The target was a protein of the PD-(D/E)XK nuclease superfamily.

Target sequence: MSNYFIDTNQKQITFTDNRFYTTESGKFIPSVTTILNAFPKDAHFFQWLKQVGSEADTIRDEAGKRGSIVHSLTERYDAGEEVNLLDNGGNIGYKMSEWTMFERYVEYRKQVDQEIMYSEINFISEQLGYAGTIDRVTQINGKNYLIDIKTSNTIYDHYWCQLAAYNQLMIDAYKSVNIIDYVAILWLNAKTRTAGKNGAIQGAGWQLIIREDSERENDLRLFNATKLLWDAQNSDMKPNNKSYSLTHKL

Starting minibinder: DEELRELALANGFVESERKGIVQYSRDDLSVAQDGKDYILTFRGQGVLYPDKEDFMEQMRARIAELN

Folding the sequences together gives this model.
């Protein structure tokens, strides 16, 4: 039995490992990332599953936890909070991989001047039939960037579909006006040269990867195709509201 | 940036403008300065570089691949 999680402050619910958002009318709208669970997997993914076997769930769970912790750290940093490696008891509060990726975010913020317009903002569209939380919308050199922060070991193709959908959510919210100039991934686990070149790591360990505009139309096409597939396969996979009596007596 | 322009023109790049930014393109490689930052796009993937020395190293490496 899958557990579910409700985050009423962000209008989110997780149901059977799928994320939904609630509308003011009480409807449940699937998240962009939930829809993208229907995106085709490639041979490398299945080969990886065969190699790791039963450990796959643990590996994916640990990657998801890392991502969530790093996102929280970046949020707190941008909000002006003091972010400490040590917890209230004086113990190390984060894994070194998490803290290292957060430090890469801090370095990125020091090197790239930007004005944050939105941080972790929800957009919900009944008309589009999906919803999402956009990590950042920032202005860099007078251009508006829609940025998704990734800690994954690679940049998967469906990530660009996710960003295309997020841009559509913003267009819907802005009454068909597209205020976004670029969609980009901030990759906090960017590969560098292999260790052993004089012990040096090339680059900062982060990259701001900008999607070429000529690719963005196809990214949206692929997302819309994936949504059609997801809708066909999941027409009745939605949480339901229920009424409960608070009191019973004989 | 004069160093960027000189390197690009010496290596057969064609100047154009996109989103108010002067860019230089050759084959599937494009380069531009945007304010304080530099953007290198290769085969549909752009990367923003806040450090000019890092950018110039990457630009030269891509030119070498194309030549």
């Amino acid at each position: 039995m899958s557990n579910y999680f409700i985050d009423t402050n962000q209008k989110q619910i997780t149901f059977t490992d799928n994320r939904f958002y609630t509308t003011e009318s009480g409807k449940f709208i699937p998240s962009v990332t939930t829809i993208l669970n229907a995106f085709p997997k490639d041979a490398h993914f299945f080969q990886w599953l065969k190699q790791v076997g039963s450990e796959a769930d643990t590996i994916r769970d640990e990657a998801g936890k890392r991502g969530s912790i790093v996102h929280s750290l970046t949020e707190r940093y941008d909000a002006g909070e003091e972010v400490n490696l040590l917890d209230n008891g004086g113990n190390i509060g984060y894994k070194m991989s998490e803290w290292t990726m957060f430090e890469r975010y801090v370095e990125y913020r020091k090197q790239v001047d930007q004005e944050i317009m939105y941080s972790e903002i929800n957009f919900i569209s009944e008309q589009l039939g999906y919803a999402g939380t956009i990590d950042r919308v920032t202005q860099i050199n007078g251009k508006n960037y829609l940025i998704d922060i990734k800690t994954s070991n690679t940049i998967y193709d469906h990530y660009w579909c996710q960003l295309a959908a997020y841009n559509q959510l913003m267009i819907d919210a802005y009454k068909s006006v597209n205020i976004i100039d670029y969609v980009a991934i901030l990759w906090l686990n960017a590969k560098t040269r292999t260790a052993g070149k004089n012990g040096a790591i090339q680059g900062a360990g982060w990259q701001l990867i900008i999607r070429e505009d000529s690719e963005r139309e196809n990214d949206l096409r692929l997302f819309n195709a994936t949504k059609l597939l997801w809708d066909a396969q999941n027409s009745d996979m939605k949480p339901n509201n229920k009424s409960y009596s608070l009191t019973h007596k004989l | 940036d004069e160093e960027l322009r000189e390197l690009a023109l010496a290596n057969g790049f064609v100047e154009s403008e996109r989103k108010g930014i002067v860019q230089y393109s050759r084959d599937d490689l494009s380069v531009a300065q945007d304010g304080k930052d530099y953007i290198l796009t290769f085969r549909g993937q752009g990367v923003l570089y806040p450090d000019k020395e890092d950018f110039m190293e990457q630009m030269r490496a891509r030119i070498a691949e194309l030549n």

All structures and effects on binding described here were computed, not measured.

## Step 1: K36R

The swap K36R scored far below the starting design, which remained the template, the best design so far. In a binder loop, K36 had formed a salt bridge with target D113. Arginine kept the positive charge, yet the complex could no longer be modelled reliably. Its bulkier tip may have fitted poorly, though the contacts did not explain so large a drop.

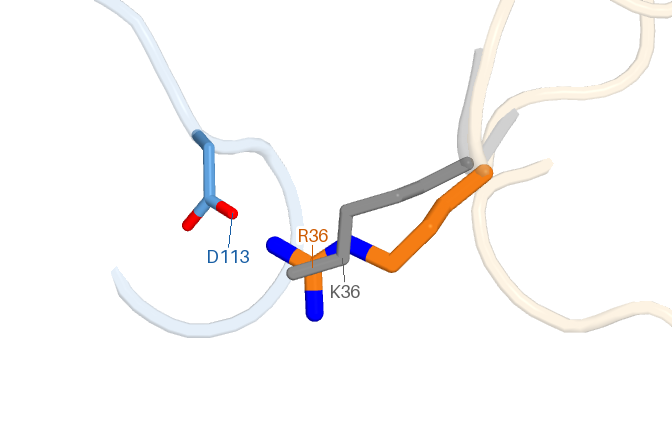
K36R laid onto the template pose near target D113, with the old side chain gray, the new one orange and the target blue. Each close-up shows one of several predicted models, with close polar atoms joined by dashes; the text follows the consensus of the predictions, so the two can differ.

## Step 2: D34Q + G46Q

D34Q + G46Q heavily underperformed the template in silico. On binder strand 3, Q34 kept its contacts with target N141 but traded the salt bridge to target K143 for a hydrogen bond to Y145. On strand 5, Q46 retained the backbone hydrogen bond to target I210 and added packing there. However, the binder shifted, and its R18, I21 and Q45 lost contacts with target E212, K143 and I209, respectively. Either the lost charge or the added bulk could have been responsible.

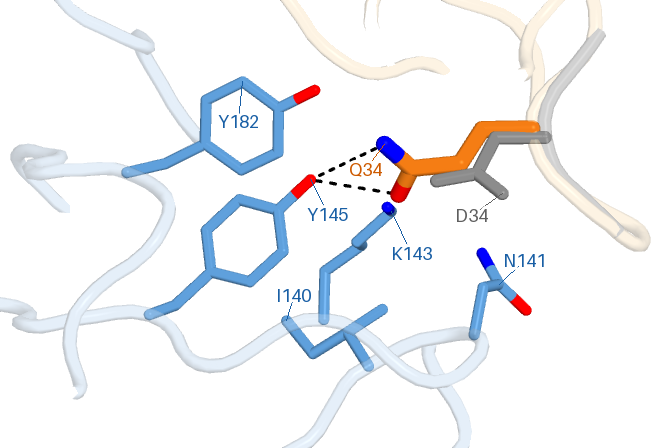
D34Q with target I140, N141, K143, Y145 and Y182.

## Step 3: L48A

With L48A, the design scored far below the template. Binder L48, on strand 5, had rested against target V112 and L208 while pairing with the L208 backbone. The alanine variant had no dependable binding mode. Since alanine can make the same backbone bond, the missing hydrophobic bulk was the likely cause.

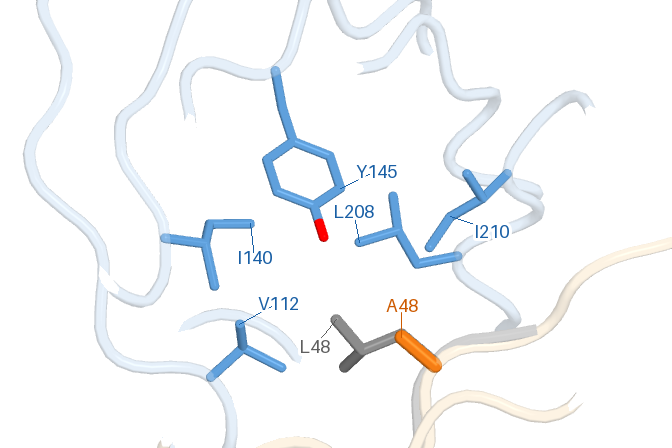
L48A overlaid on the template pose, with target V112, L208 and I210.

## Step 4: G46A + L48M

G46A + L48M underperformed by a wide margin in silico. Binder G46 and L48 had paired strand 5 with the backbone of target I210 and L208, but the variant's placement was uncertain. An extra methyl group might have crowded that pairing, or flexible methionine might have packed less well than branched leucine.

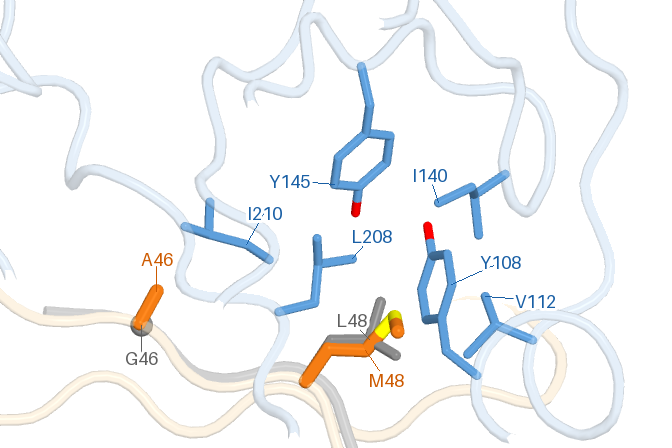
G46A + L48M on the template pose, with target V112, L208 and I210.

## Step 5: D34G + L48A

Combining D34G + L48A gave a design that scored far below the template. It removed the side chains that had met target K143, V112 and L208, and no convincing complex emerged. L48A had been very costly alone, so this step said little about glycine at binder position 34.

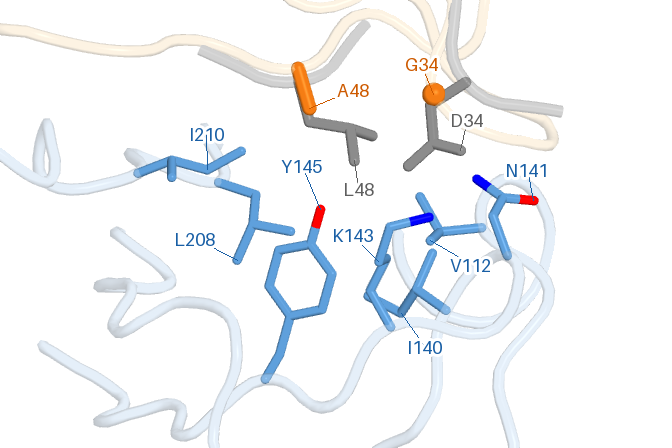
D34G + L48A on the template pose, with target V112, N141, K143 and L208.

## Step 6: D37H + P50Y

In silico, D37H + P50Y greatly underperformed the template. Binder D37, on strand 4, had hydrogen-bonded to target N141, while the loop residue P50 had nestled against target Q111, V112 and W206. The variant could not be placed with confidence. Tyrosine may have been too large for proline's spot, or histidine a poor substitute for the small acid.

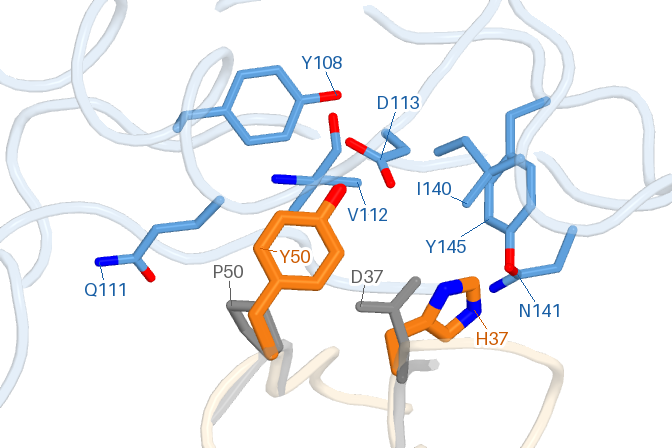
D37H + P50Y overlaid on the template pose, with target Q111, V112 and N141.

## Step 7: Q45K

Q45K alone scored far below the template. On binder strand 5, Q45 had lain against target I209, whereas lysine left the binding mode unresolved. One plausible reason was repulsion between the new positive charge and nearby target R211.

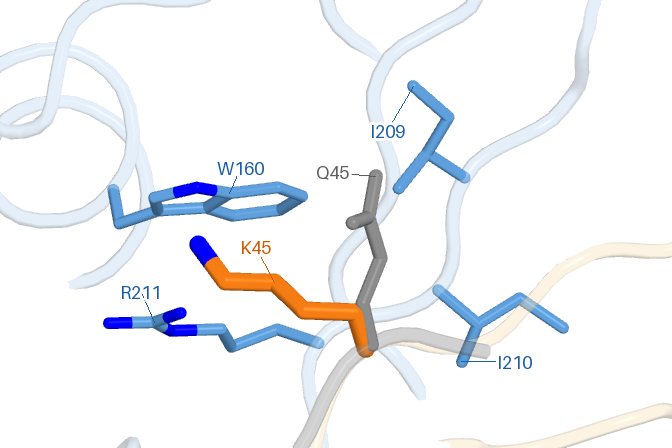
Q45K on the template pose, with target W160, I209, I210 and R211.

## Step 8: K19Y + D37E

The pair K19Y + D37E sharply underperformed in silico. From a binder loop, K19 had hydrogen-bonded to the target's D181 backbone, leaned on Y182 and formed a salt bridge with D213. Tyrosine lacked that charge, while glutamate lengthened the side chain that had reached target N141. With no trustworthy model of the complex, neither swap could be singled out.

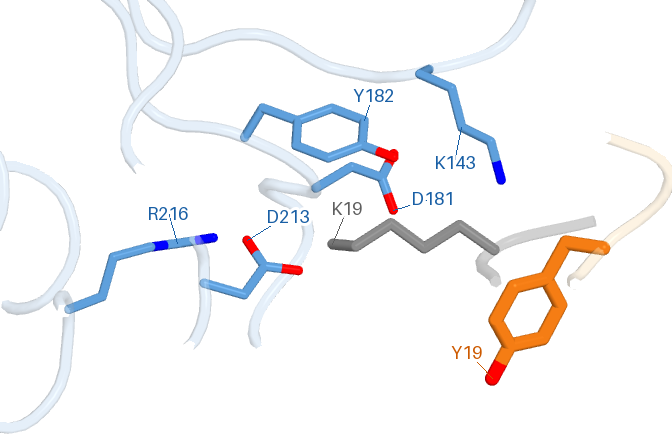
K19Y with target D181, Y182, D213 and R216.

## Step 9: I39S + V47R

I39S + V47R scored far below the template. Binder I39, on strand 4, had covered target I210, while V47, on strand 5, had only grazed target Q207 and L208. The new contacts could not be established. Serine probably gave up useful hydrophobic packing, although the arginine could also have contributed.

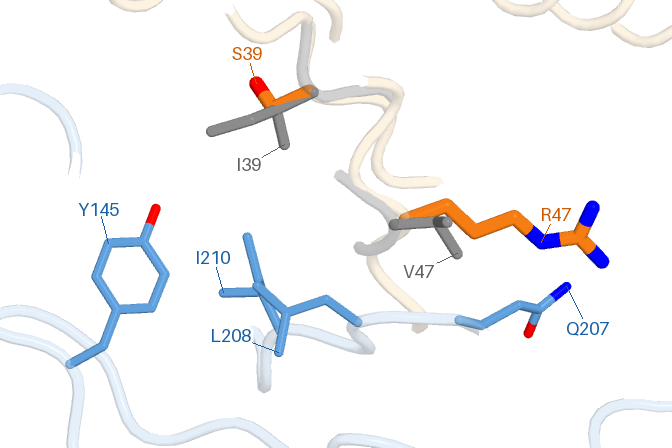
I39S + V47R on the template pose, with target Y145, Q207, L208 and I210.

## Step 10: K19R + P50K

The design carrying K19R + P50K underperformed severely in silico and had no well-defined position on the target. Arginine preserved the charge facing target D213 but changed its shape. Lysine put a flexible, charged chain where proline had met target V112 and W206. Both replacements of binder P50 fared badly, but neither was tested alone.

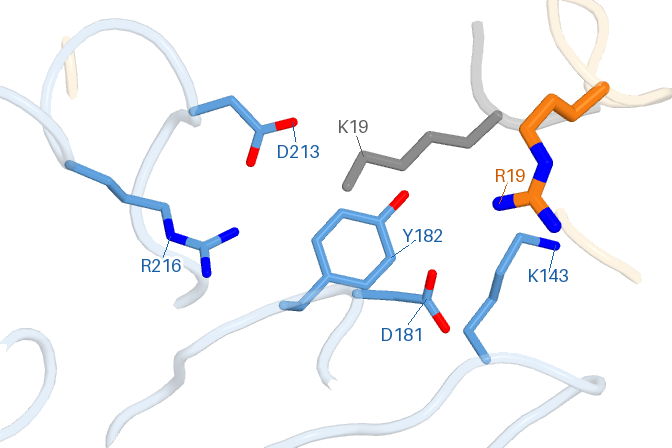
K19R overlaid on the template pose, with target D181, Y182 and D213.

## Step 11: Q23R

Q23R scored above the template and was carried forward. On binder strand 2, Q23 had made no persistent target contact, and R23 only brushed target Y182. That light touch hardly explained the gain, though a positive charge near target E212 may have helped.

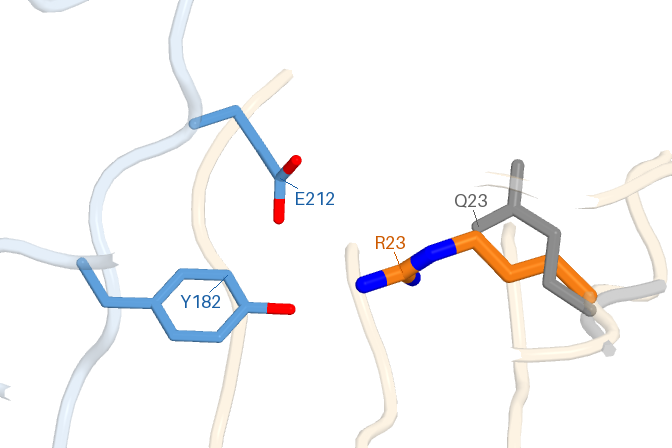
Q23R with target Y182 and E212.

## Step 12: I21W + G46W

Against the updated template, I21W + G46W strongly underperformed in silico and was dropped. Binder I21, on strand 2, had sat against target K143, and G46 had paired with the backbone of target I210. No reliable arrangement was found with the tryptophans, suggesting that at least one site lacked room for a large ring.

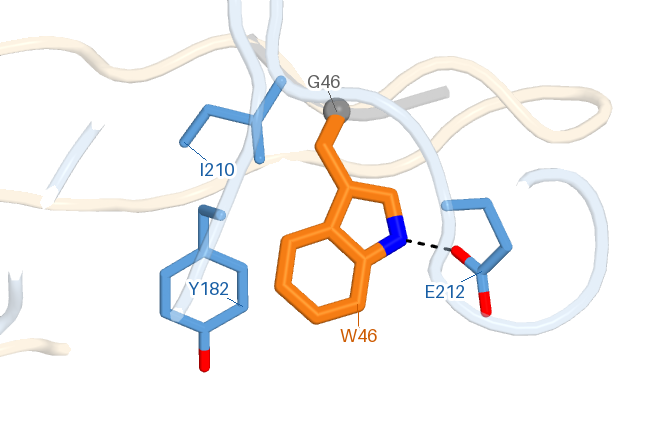
G46W with target Y182, I210 and E212.

## Step 13: V22A + V47I

V22A + V47I outperformed the template in silico and replaced it. Binder position 22, on strand 2, had no lasting target contact before or after. V47 had packed against target Q207 in the preceding template, whereas I47 merely skimmed Q207 and L208.

The new interactions appeared elsewhere: binder R23 formed a salt bridge with target E212, and binder K36 gained a backbone hydrogen bond to target N141. The benefit may therefore have been indirect, and it could not be assigned to either swap.

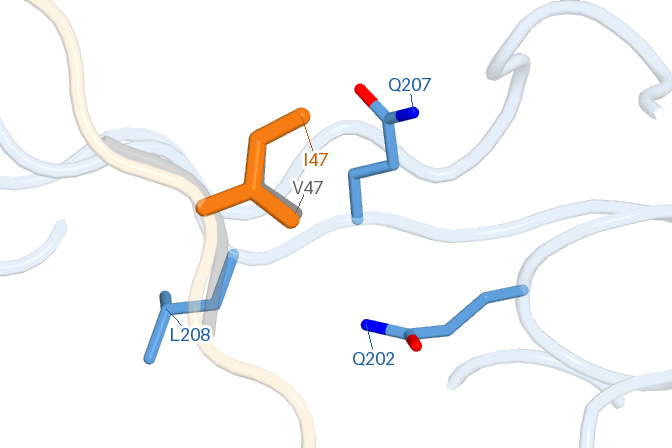
V47I with target Q202, Q207 and L208.

## Step 14: Q45N + Q58E

With Q45N + Q58E, the design scored above the template, and both swaps were kept. Binder Q45 had by then been resting on target W160. The shorter N45 lay against target I209 and hydrogen-bonded to R211, plausibly because its neutral amide was better placed. Binder position 58, on helix 2, stayed in marginal contact with target R193, although its new negative charge could have helped too.

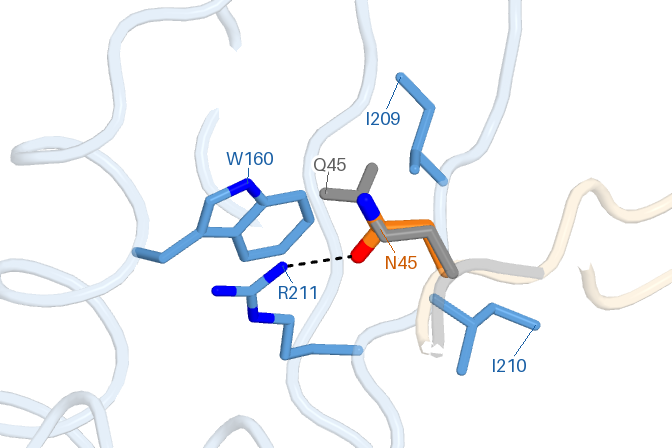
Q45N with target W160, I209, I210 and R211.

## Step 15: R23Q + I47V

The reversions R23Q + I47V scored below the template and were not kept. Binder V47 regained its packing against target Q207, but Q23 lost the salt bridge to target E212, and binder K36 lost its backbone bond to target N141. This agreed with the value of arginine in step 11, without excluding a role for isoleucine.

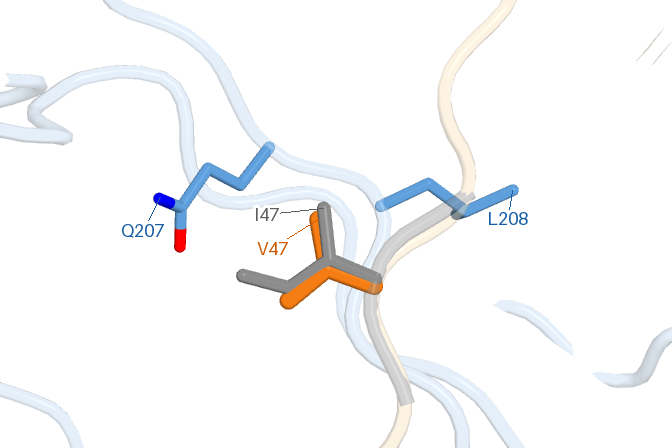
I47V with target Q207 and L208.

## Step 16: L48E

L48E underperformed the template by a large margin in silico. Binder L48 had packed among target V112, L208 and I210. Glutamate kept the L208 contacts, including the backbone bond, but left V112 and I210 to lie against and hydrogen-bond with target Y145. The binder shifted, and its N45 came off target I209. As with alanine, the likely problem was lost hydrophobic packing, here compounded by a charge in a greasy patch.

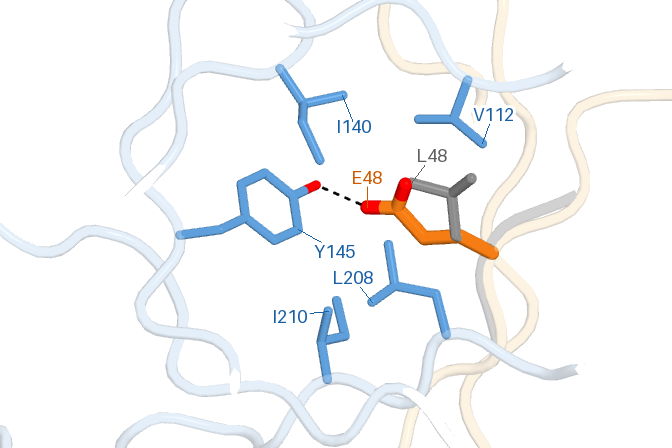
L48E with target V112, I140, Y145, L208 and I210.

## Step 17: N45Q + I47V

N45Q + I47V scored below the template, which stayed in place. Binder Q45 lost the hydrogen bond to target R211 and only grazed I209 and I210. Binder position 47 touched target Q207 and L208 just as lightly as before. The contacts pointed toward position 45, though the swaps were not separated.

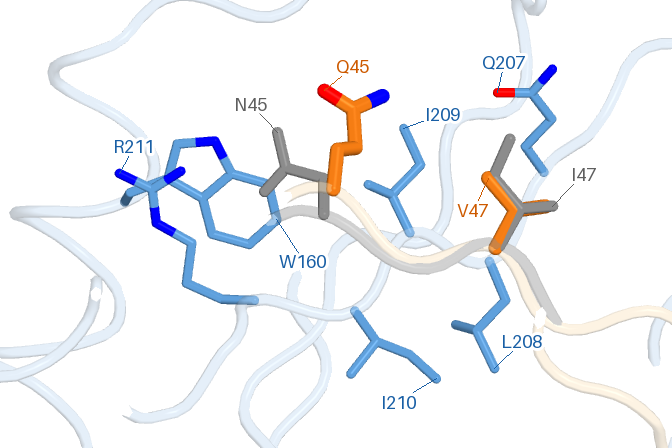
N45Q + I47V with target Q207, L208, I209, I210 and R211.

## What the predictions favored

The best design came from step 14. It carried V22A + Q23R + Q45N + V47I + Q58E, scored far above the start and had a confidently predicted interface.

Final minibinder: DEELRELALANGFVESERKGIARYSRDDLSVAQDGKDYILTFRGNGILYPDKEDFMEEMRARIAELN

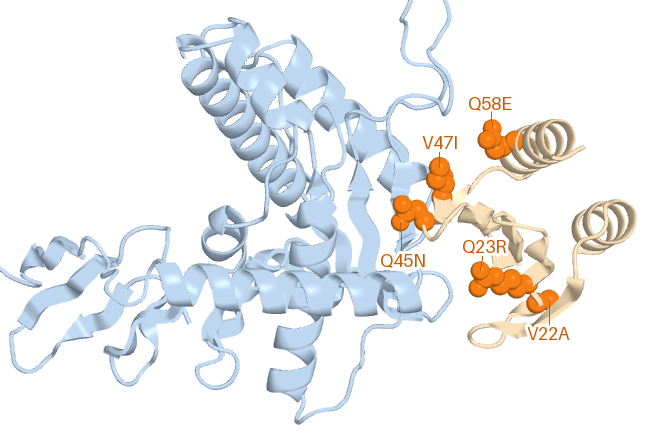
The whole final complex, with the target pale blue, the binder pale orange and side chains that differ from the start as orange spheres.

The predictions favored a binder that paired its backbone, at G44, G46 and L48, with target E212, I210 and L208. Hydrophobic packing surrounded this pairing: binder L48 met target V112, L208 and I210, binder I39 met I210, and binder P50 met Q111, V112 and W206. The evidence was clearest for leucine at 48. At 45, a short neutral amide within reach of target R211 appeared preferable.

Around that core, the models favored complementary charges: binder R18 and R23 with target E212, binder K19 with D213, binder K36 with D113, and binder D34 with K143. Binder D34, K36 and D37 also hydrogen-bonded to target N141. Of the retained swaps, only Q23R was shown to help on its own.

The predictions argued against alanine or glutamate at binder position 48, lysine at 45 and even the conservative arginine at 36. On the weaker evidence of paired swaps, they also favored keeping glycine at 46, proline at 50 and a hydrophobic residue at 39, and avoiding large aromatic rings at 19 and 21.